Interviewer: A lone arginine stands out in this site: it sits in a loop, while every other residue there belongs to a helix. The protein is a YlbF family regulator from Halanaerobium, or possibly one domain of it.

The target sequence is: MSKISEKAQELGQLLINSEEYLKMEKAEESLENDEKAVEMLNNFEEKQQEFANDRSNQELRTELQSLQKEMLKNDKINNYFQTQQQFGKLMDTINHEISHILNPDQGCCSSDEGCCS

Our starting design, a 74-residue minibinder, is: SRVARIQRRARWRMGFYTVLGDPRSIKNAAAASILEALKVIQDEEASEEEKEEAKDAIEEIEELAEEELEIASQ

Folding the sequences together gives this model.
Amino acid sequence: MSKISEKAQELGQLLINSEEYLKMEKAEESLENDEKAVEMLNNFEEKQQEFANDRSNQELRTELQSLQKEMLKNDKINNYFQTQQQFGKLMDTINHEISHILNPDQGCCSSDEGCCS
Amino acid sequence: SRVARIQRRARWRMGFYTVLGDPRSIKNAAAASILEALKVIQDEEASEEEKEEAKDAIEEIEELAEEELEIASQ
Repeated sequence: MSKISEKAQELGQLLINSEEYLKMEKAEESLENDEKAVEMLNNFEEKQQEFANDRSNQELRTELQSLQKEMLKNDKINNYFQTQQQFGKLMDTINHEISHILNPDQGCCSSDEGCCS
Repeated sequence: SRVARIQRRARWRMGFYTVLGDPRSIKNAAAASILEALKVIQDEEASEEEKEEAKDAIEEIEELAEEELEIASQ
């Protein structure tokens, strides 16, 4: 096993044990125990499948967007996606740190900060 | 099964962000779902059958992520 592979596995273990991941896990358990929340998610998944087969159907797209707004009013669903967003920020941070190491001379290549060189 | 629930949650996560047109969140949702499946593979108490199911689920999650990213880019 390469040393890079060993470190990647160690990072995965840290991620699985992170507060962000554990909060996401707990939110998933609460969500799955709420029959109304699961029903809303299953209904959304069904409509999403219909939309995937009929991408030009604006009525379906509007229905999906309205259903998303209604689902986010459910505390279990809202919390679920909020914890997932927080885990996503952790992933974004990790990816940013790796990119910084690969490009150590690149300090600020965003449109707001500009490229200094 | 535990792996079937992992796959259902993956579809919920990525499908939600596909409708929003958010490819970064799709990628992060796929990563979270893959980590759940890896947890099963590394579980000493999981059967070899369950570990193989989890390996298959990772491939299916990766394929789903590619499909959802294409949809979100349109």

How does it meet the target?

Designer: Mainly through its first two helices, while its third reaches that arginine, the target's Arg55. Every structure and every effect on binding here is computed, not measured. Each candidate makes replacements in the baseline, the best binder so far.

Interviewer: L20H/K39Y: good idea or bad idea for binding?

Designer: Bad idea; predicted binding drops. In the binder's first helix, Leu20 rests against target Gln68, which histidine hardly reaches. In the second, tyrosine keeps Lys39's contact with target Ile16 and adds Gln13, but forfeits the salt bridge to Glu25. Either replacement could be responsible.

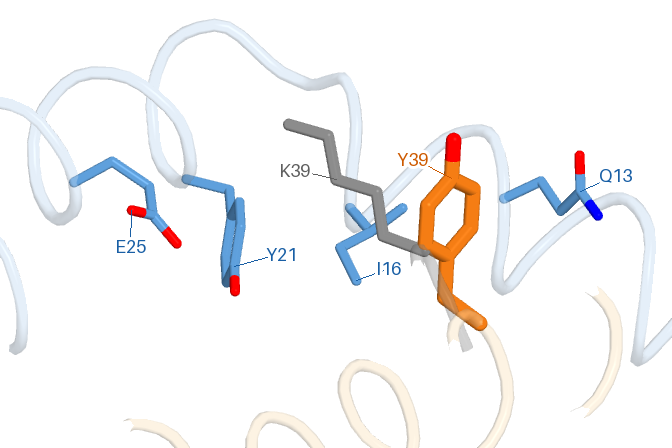
K39Y beside target Gln13, Ile16, Tyr21 and Glu25, with the old side chain gray, the new one orange and target residues blue. Throughout, dashed lines are the polar contacts of just the one model drawn; the text follows the consensus of the predictions, so the two can differ.

Interviewer: Is L35Y likely to gain or lose affinity?

Designer: Likely to lose it, in the prediction. Binder Leu35, in the second helix, nestles against the target's hydrophobic Leu15, Ile16 and Phe87. Tyrosine leaves them for Met91, suggesting that its ring is too bulky for that spot.

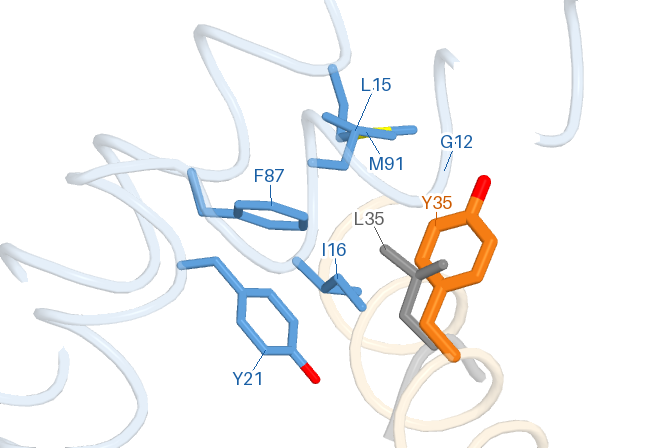
L35Y among target Leu15, Ile16, Phe87 and Met91.

Interviewer: Describe the change in predicted affinity from N28I.

Designer: It falls. Asn28, in the binder's second helix, hydrogen-bonds to target Asp92 and the backbone of Gly88. Isoleucine lies against Phe87 and Gly88 but has no polar group, and the added packing apparently cannot compensate.

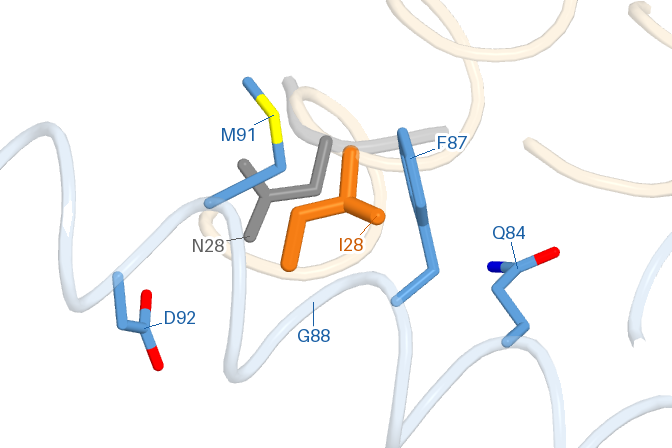
N28I near target Phe87, Gly88 and Asp92.

Interviewer: Is A29D better, worse or the same as the baseline?

Designer: Predicted to be worse. Binder Ala29 only grazes target Gln84, and aspartate gains a hydrogen bond to it. However, contacts shift along the binder's first helix, where Trp12 loses target Leu31 and Val19 loses Phe44. The local contact doesn't explain the decline.

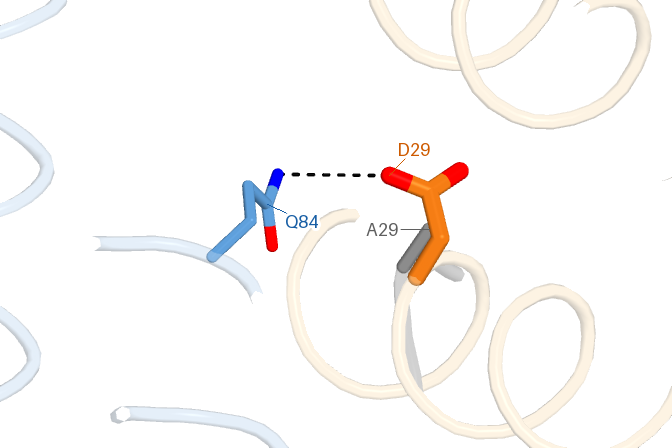
A29D beside target Gln84.

Interviewer: Would A31I be a good idea?

Designer: Neither good nor bad; modelled binding holds steady. Binder Ala31 just brushes target Met91, whereas isoleucine settles against both Met91 and Phe87. There seems to be room beside the second helix, but no clear reward for filling it.

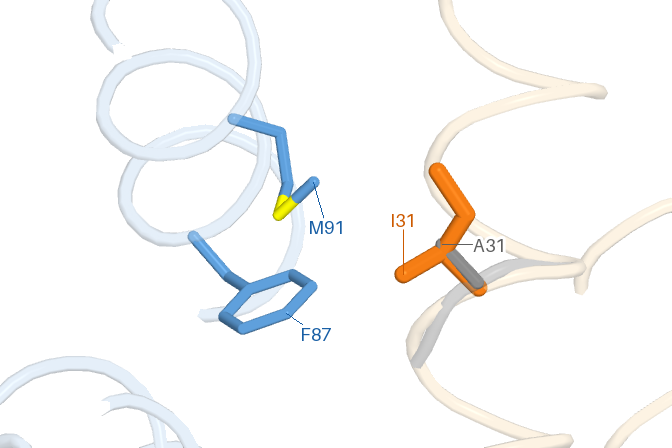
A31I beside target Phe87 and Met91.

Interviewer: Assess R13K/K39F for a gain or loss of affinity.

Designer: A loss is expected. In the binder's first helix, lysine keeps Arg13's packing against target Tyr80 and Gln84 and its hydrogen bond to Gln84, but drops the bonds to Tyr80 and Glu28. Phenylalanine at 39 gives up target Ile16 and Glu25 and finds no lasting partner. This candidate alone cannot separate the effects.

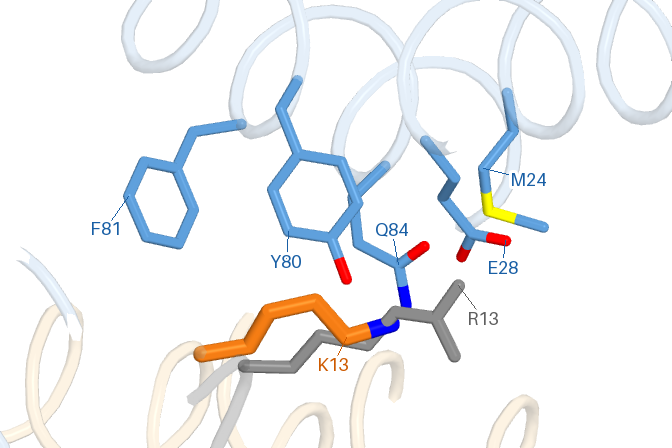
R13K near target Glu28, Tyr80 and Gln84.

Interviewer: What happens to predicted affinity with R11N/E36Y?

Designer: It goes down. Binder Arg11's salt bridge to target Glu45 becomes a neutral hydrogen bond. At binder position 36, tyrosine removes a negative charge near target Glu28, touches Glu25 and makes a backbone hydrogen bond with Tyr21. The lost salt bridge may outweigh that relief, though neither replacement is isolated.

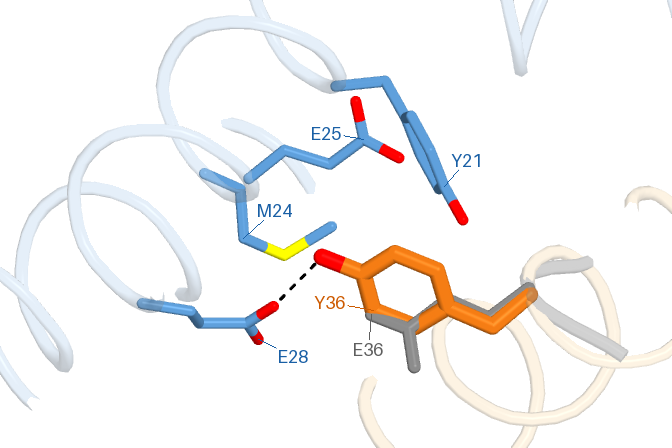
E36Y near target Tyr21, Glu25 and Glu28.

Interviewer: How does L35V compare with the baseline?

Designer: About the same in the prediction. Valine at binder position 35 loses target Leu15 and Ile16, but keeps Phe87 and picks up Tyr21. A smaller aliphatic side chain seems to fit where tyrosine does not. Leucine stays.

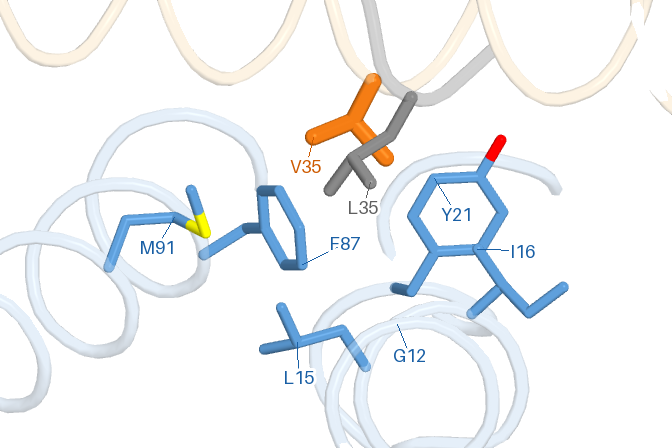
L35V among target Leu15, Ile16, Tyr21 and Phe87.

Interviewer: L35W/E68S: good or bad for binding?

Designer: Bad; computed binding weakens. Tryptophan touches target Gly12 and Leu15 but loses Ile16 and Phe87. As with tyrosine, binder Gln42 also loses its hydrogen bond to target Gln13. In the binder's third helix, serine gives up Glu68's faint contact with target Gln48. I suspect bulk at 35, although the serine may contribute.

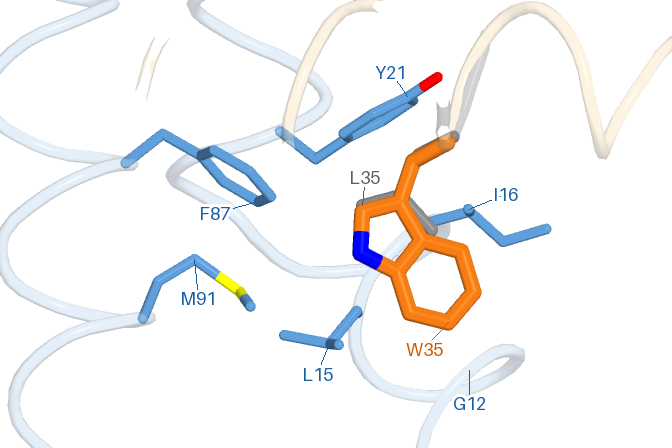
L35W among target Gly12, Leu15, Ile16 and Phe87.

Interviewer: Is R5Q likely to gain or lose affinity?

Designer: Likely neither; predicted affinity holds. Arg5, near the start of the binder's first helix, forms a salt bridge with target Glu32, while glutamine makes no consistent contact. That peripheral charge pair appears dispensable.

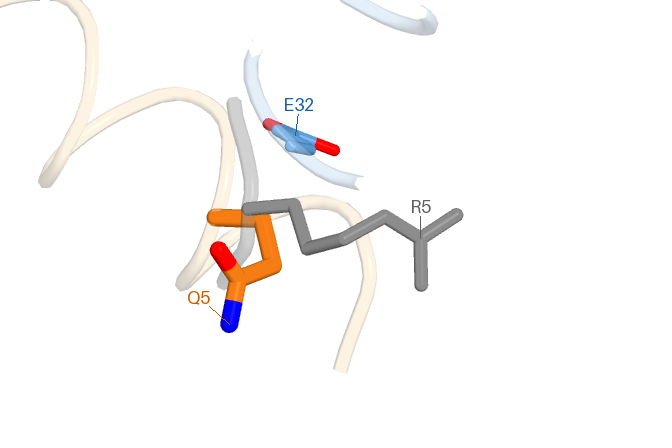
R5Q near target Glu32.

Interviewer: Describe the predicted effect of R24S.

Designer: Affinity stays level. Arg24, early in the binder's second helix, packs and pairs its charge with target Asp92. Serine offers a hydrogen bond instead, which seems sufficient. The baseline is still the starting design.

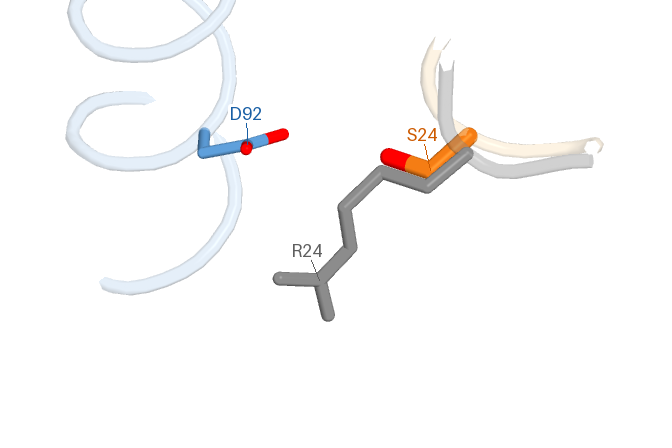
R24S beside target Asp92.

Interviewer: Is F16I better, worse or the same?

Designer: Worse, as modelled. Phe16, in the binder's first helix, sits among target Phe44, Gln68, Met71, Leu72 and Phe81, with a backbone hydrogen bond to Gln68. Isoleucine retains only Phe81. This largely hydrophobic pocket probably needs the ring's breadth and reach.

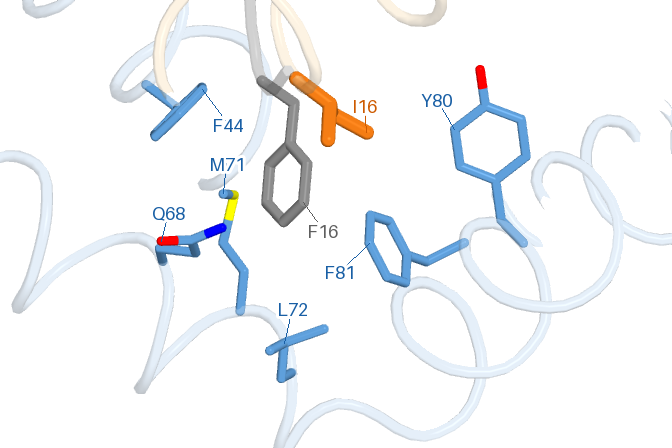
F16I among target Phe44, Gln68, Met71, Leu72 and Phe81.

Interviewer: R13K by itself: good idea or bad idea?

Designer: Good idea; predicted affinity rises greatly, and this becomes the baseline. The binder's lysine still lies against target Tyr80 and Gln84 and hydrogen-bonds to Gln84, while arginine's bonds to Glu28 and Tyr80 disappear. Those contacts don't explain the gain, though a slimmer side chain may fit more easily. The result does point to K39F as the liability in the earlier pair.

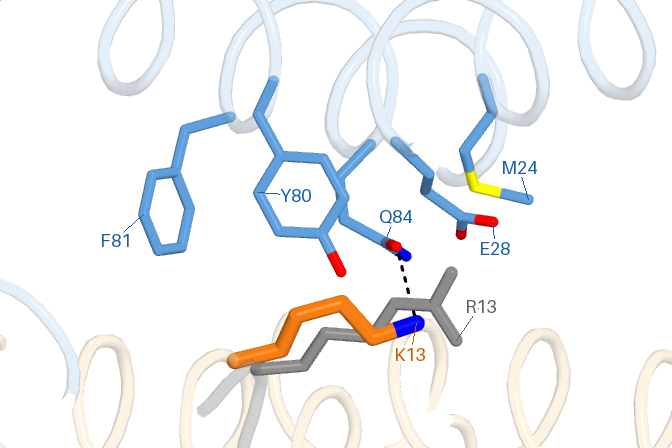
R13K alone, near target Glu28, Tyr80 and Gln84.

Interviewer: Assess whether Y17F gains or loses affinity.

Designer: It is expected to lose a great deal. In this baseline, first-helix Tyr17 lies against target Phe81, Gln84 and Gln85 and hydrogen-bonds to Gln85. Phenylalanine keeps Phe81 and Gln84 but loses Gln85 entirely. Only the hydroxyl is removed, so its hydrogen bond is probably important.

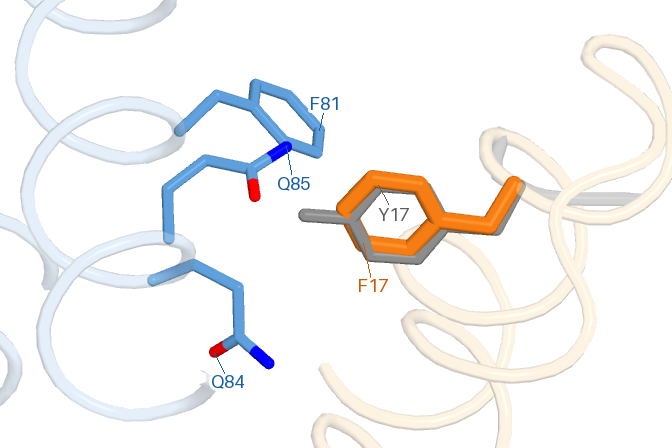
Y17F beside target Phe81, Gln84 and Gln85.

Interviewer: How does predicted affinity respond to G15A?

Designer: It rises, and the alanine is carried forward. Binder Gly15 scarcely contacts target Phe44 and Gln48, whereas the new methyl group fits against both. Alanine also favors helix formation more than glycine does, so it may steady the first helix while filling a small gap.

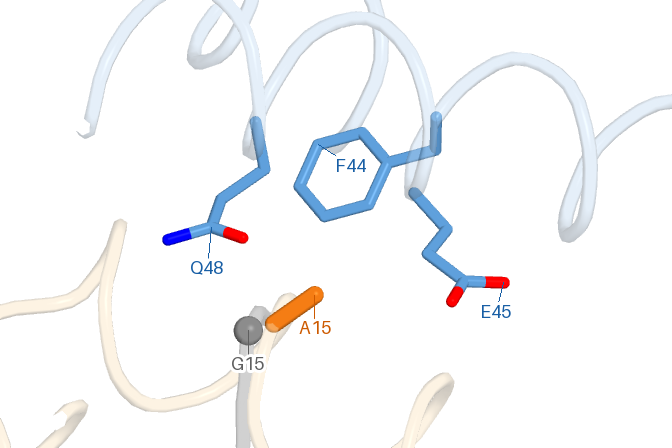
G15A beside target Phe44, Glu45 and Gln48.

Interviewer: Is R8Q/R9H better, worse or the same as that baseline?

Designer: Predicted to be better, so both first-helix replacements are kept. Glutamine trades Arg8's salt bridge with target Glu32 for a hydrogen bond to Glu45. Histidine gives up Arg9's salt bridges with target Glu28 and Glu32, but still lies against both, adds Tyr80, and hydrogen-bonds to Glu32 and Tyr80. Binder Trp12 also gains contact with target Asn42 and Glu45. Shorter polar side chains may seat this stretch better, but the credit belongs to the pair.

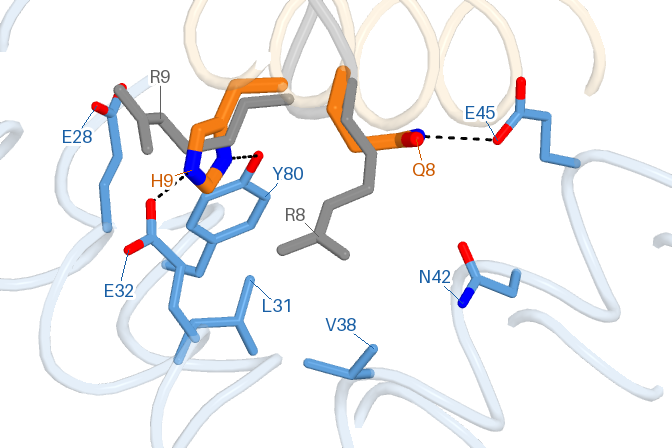
R8Q/R9H near target Glu28, Glu32, Glu45 and Tyr80.

Interviewer: Is N28H/E36S a good idea or a bad one?

Designer: Neither, really; computed binding is about unchanged. Histidine at binder position 28 loses the bond to target Gly88's backbone and adds contact with Met91. Unlike isoleucine, it keeps the hydrogen bond to Asp92, which may be why it seems tolerated. Serine at 36 removes the like charge near target Glu28 and hydrogen-bonds to Tyr21. The effects could also be cancelling.

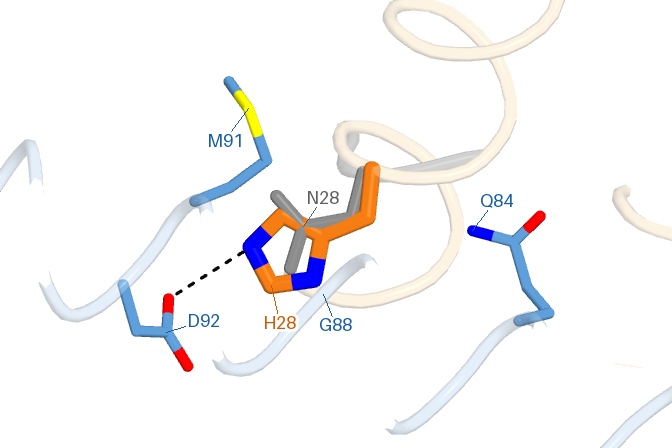
N28H near target Gly88, Met91 and Asp92.

Interviewer: Would K13L/E36V gain or lose affinity?

Designer: Probably neither, going by the prediction. In this baseline, binder Lys13 has a salt bridge to target Glu28 as well as its hydrogen bond to Gln84. Leucine loses both but packs against Tyr80, Phe81 and Gln84. Valine at 36 keeps target Tyr21 and removes the repulsion near Glu28. Packing may matter more than charge at 13, though valine could be masking a cost. Neither is kept.

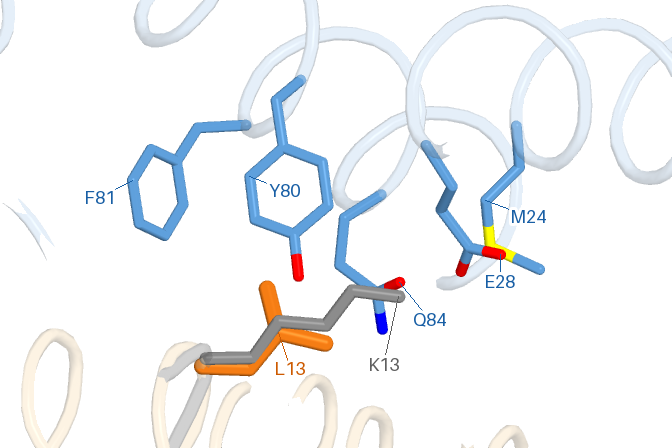
K13L near target Glu28, Tyr80, Phe81 and Gln84.

Interviewer: Describe the change in predicted affinity from Q74N.

Designer: It holds steady. Gln74, at the binder's tail, only skims target Arg55, and so does the shorter asparagine. Such a marginal contact presumably contributes little.

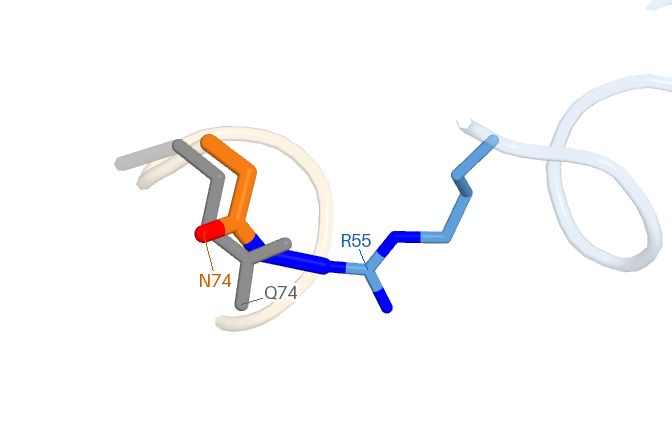
Q74N near target Arg55.

Interviewer: Which design comes out best overall?

Designer: The one carrying R8Q/R9H/R13K/G15A, all in the first helix. It is predicted to bind far better than the start, and its modelled interface is confident.

Its sequence is: SRVARIQQHARWKMAFYTVLGDPRSIKNAAAASILEALKVIQDEEASEEEKEEAKDAIEEIEELAEEELEIASQ

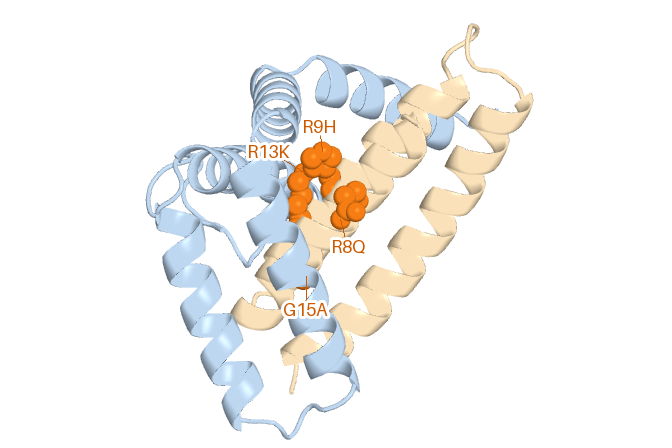
The whole final complex, with the target pale blue, the binder pale orange and side chains that differ from the start as orange spheres.

Interviewer: So what does this target want from a binder?

Designer: The predictions favor a first helix anchored by aromatic residues: Phe16 in the pocket around target Phe44, Met71, Leu72 and Phe81, and Tyr17 with its hydroxyl reaching target Gln85. Binder Trp12, never varied, covers target Leu31, Val38 and Leu41. Around these, they favor alanine over glycine at 15, lysine over arginine at 13, and glutamine with histidine at 8 and 9.

On the binder's second helix, they favor a side chain at 28 that can hydrogen-bond to target Asp92, leucine or valine at 35 against Phe87, and probably lysine at 39 facing Glu25. Binder positions 5, 24, 31 and 74 tolerate the replacements tried.

They argue against isoleucine at 16 or 28, losing the hydroxyl at 17, aspartate at 29, and aromatic rings at 35 or 39. And although the target is rich in acidic residues, more salt bridges do not reliably mean stronger predicted binding; close fit and well-placed hydrogen bonds appear to matter more.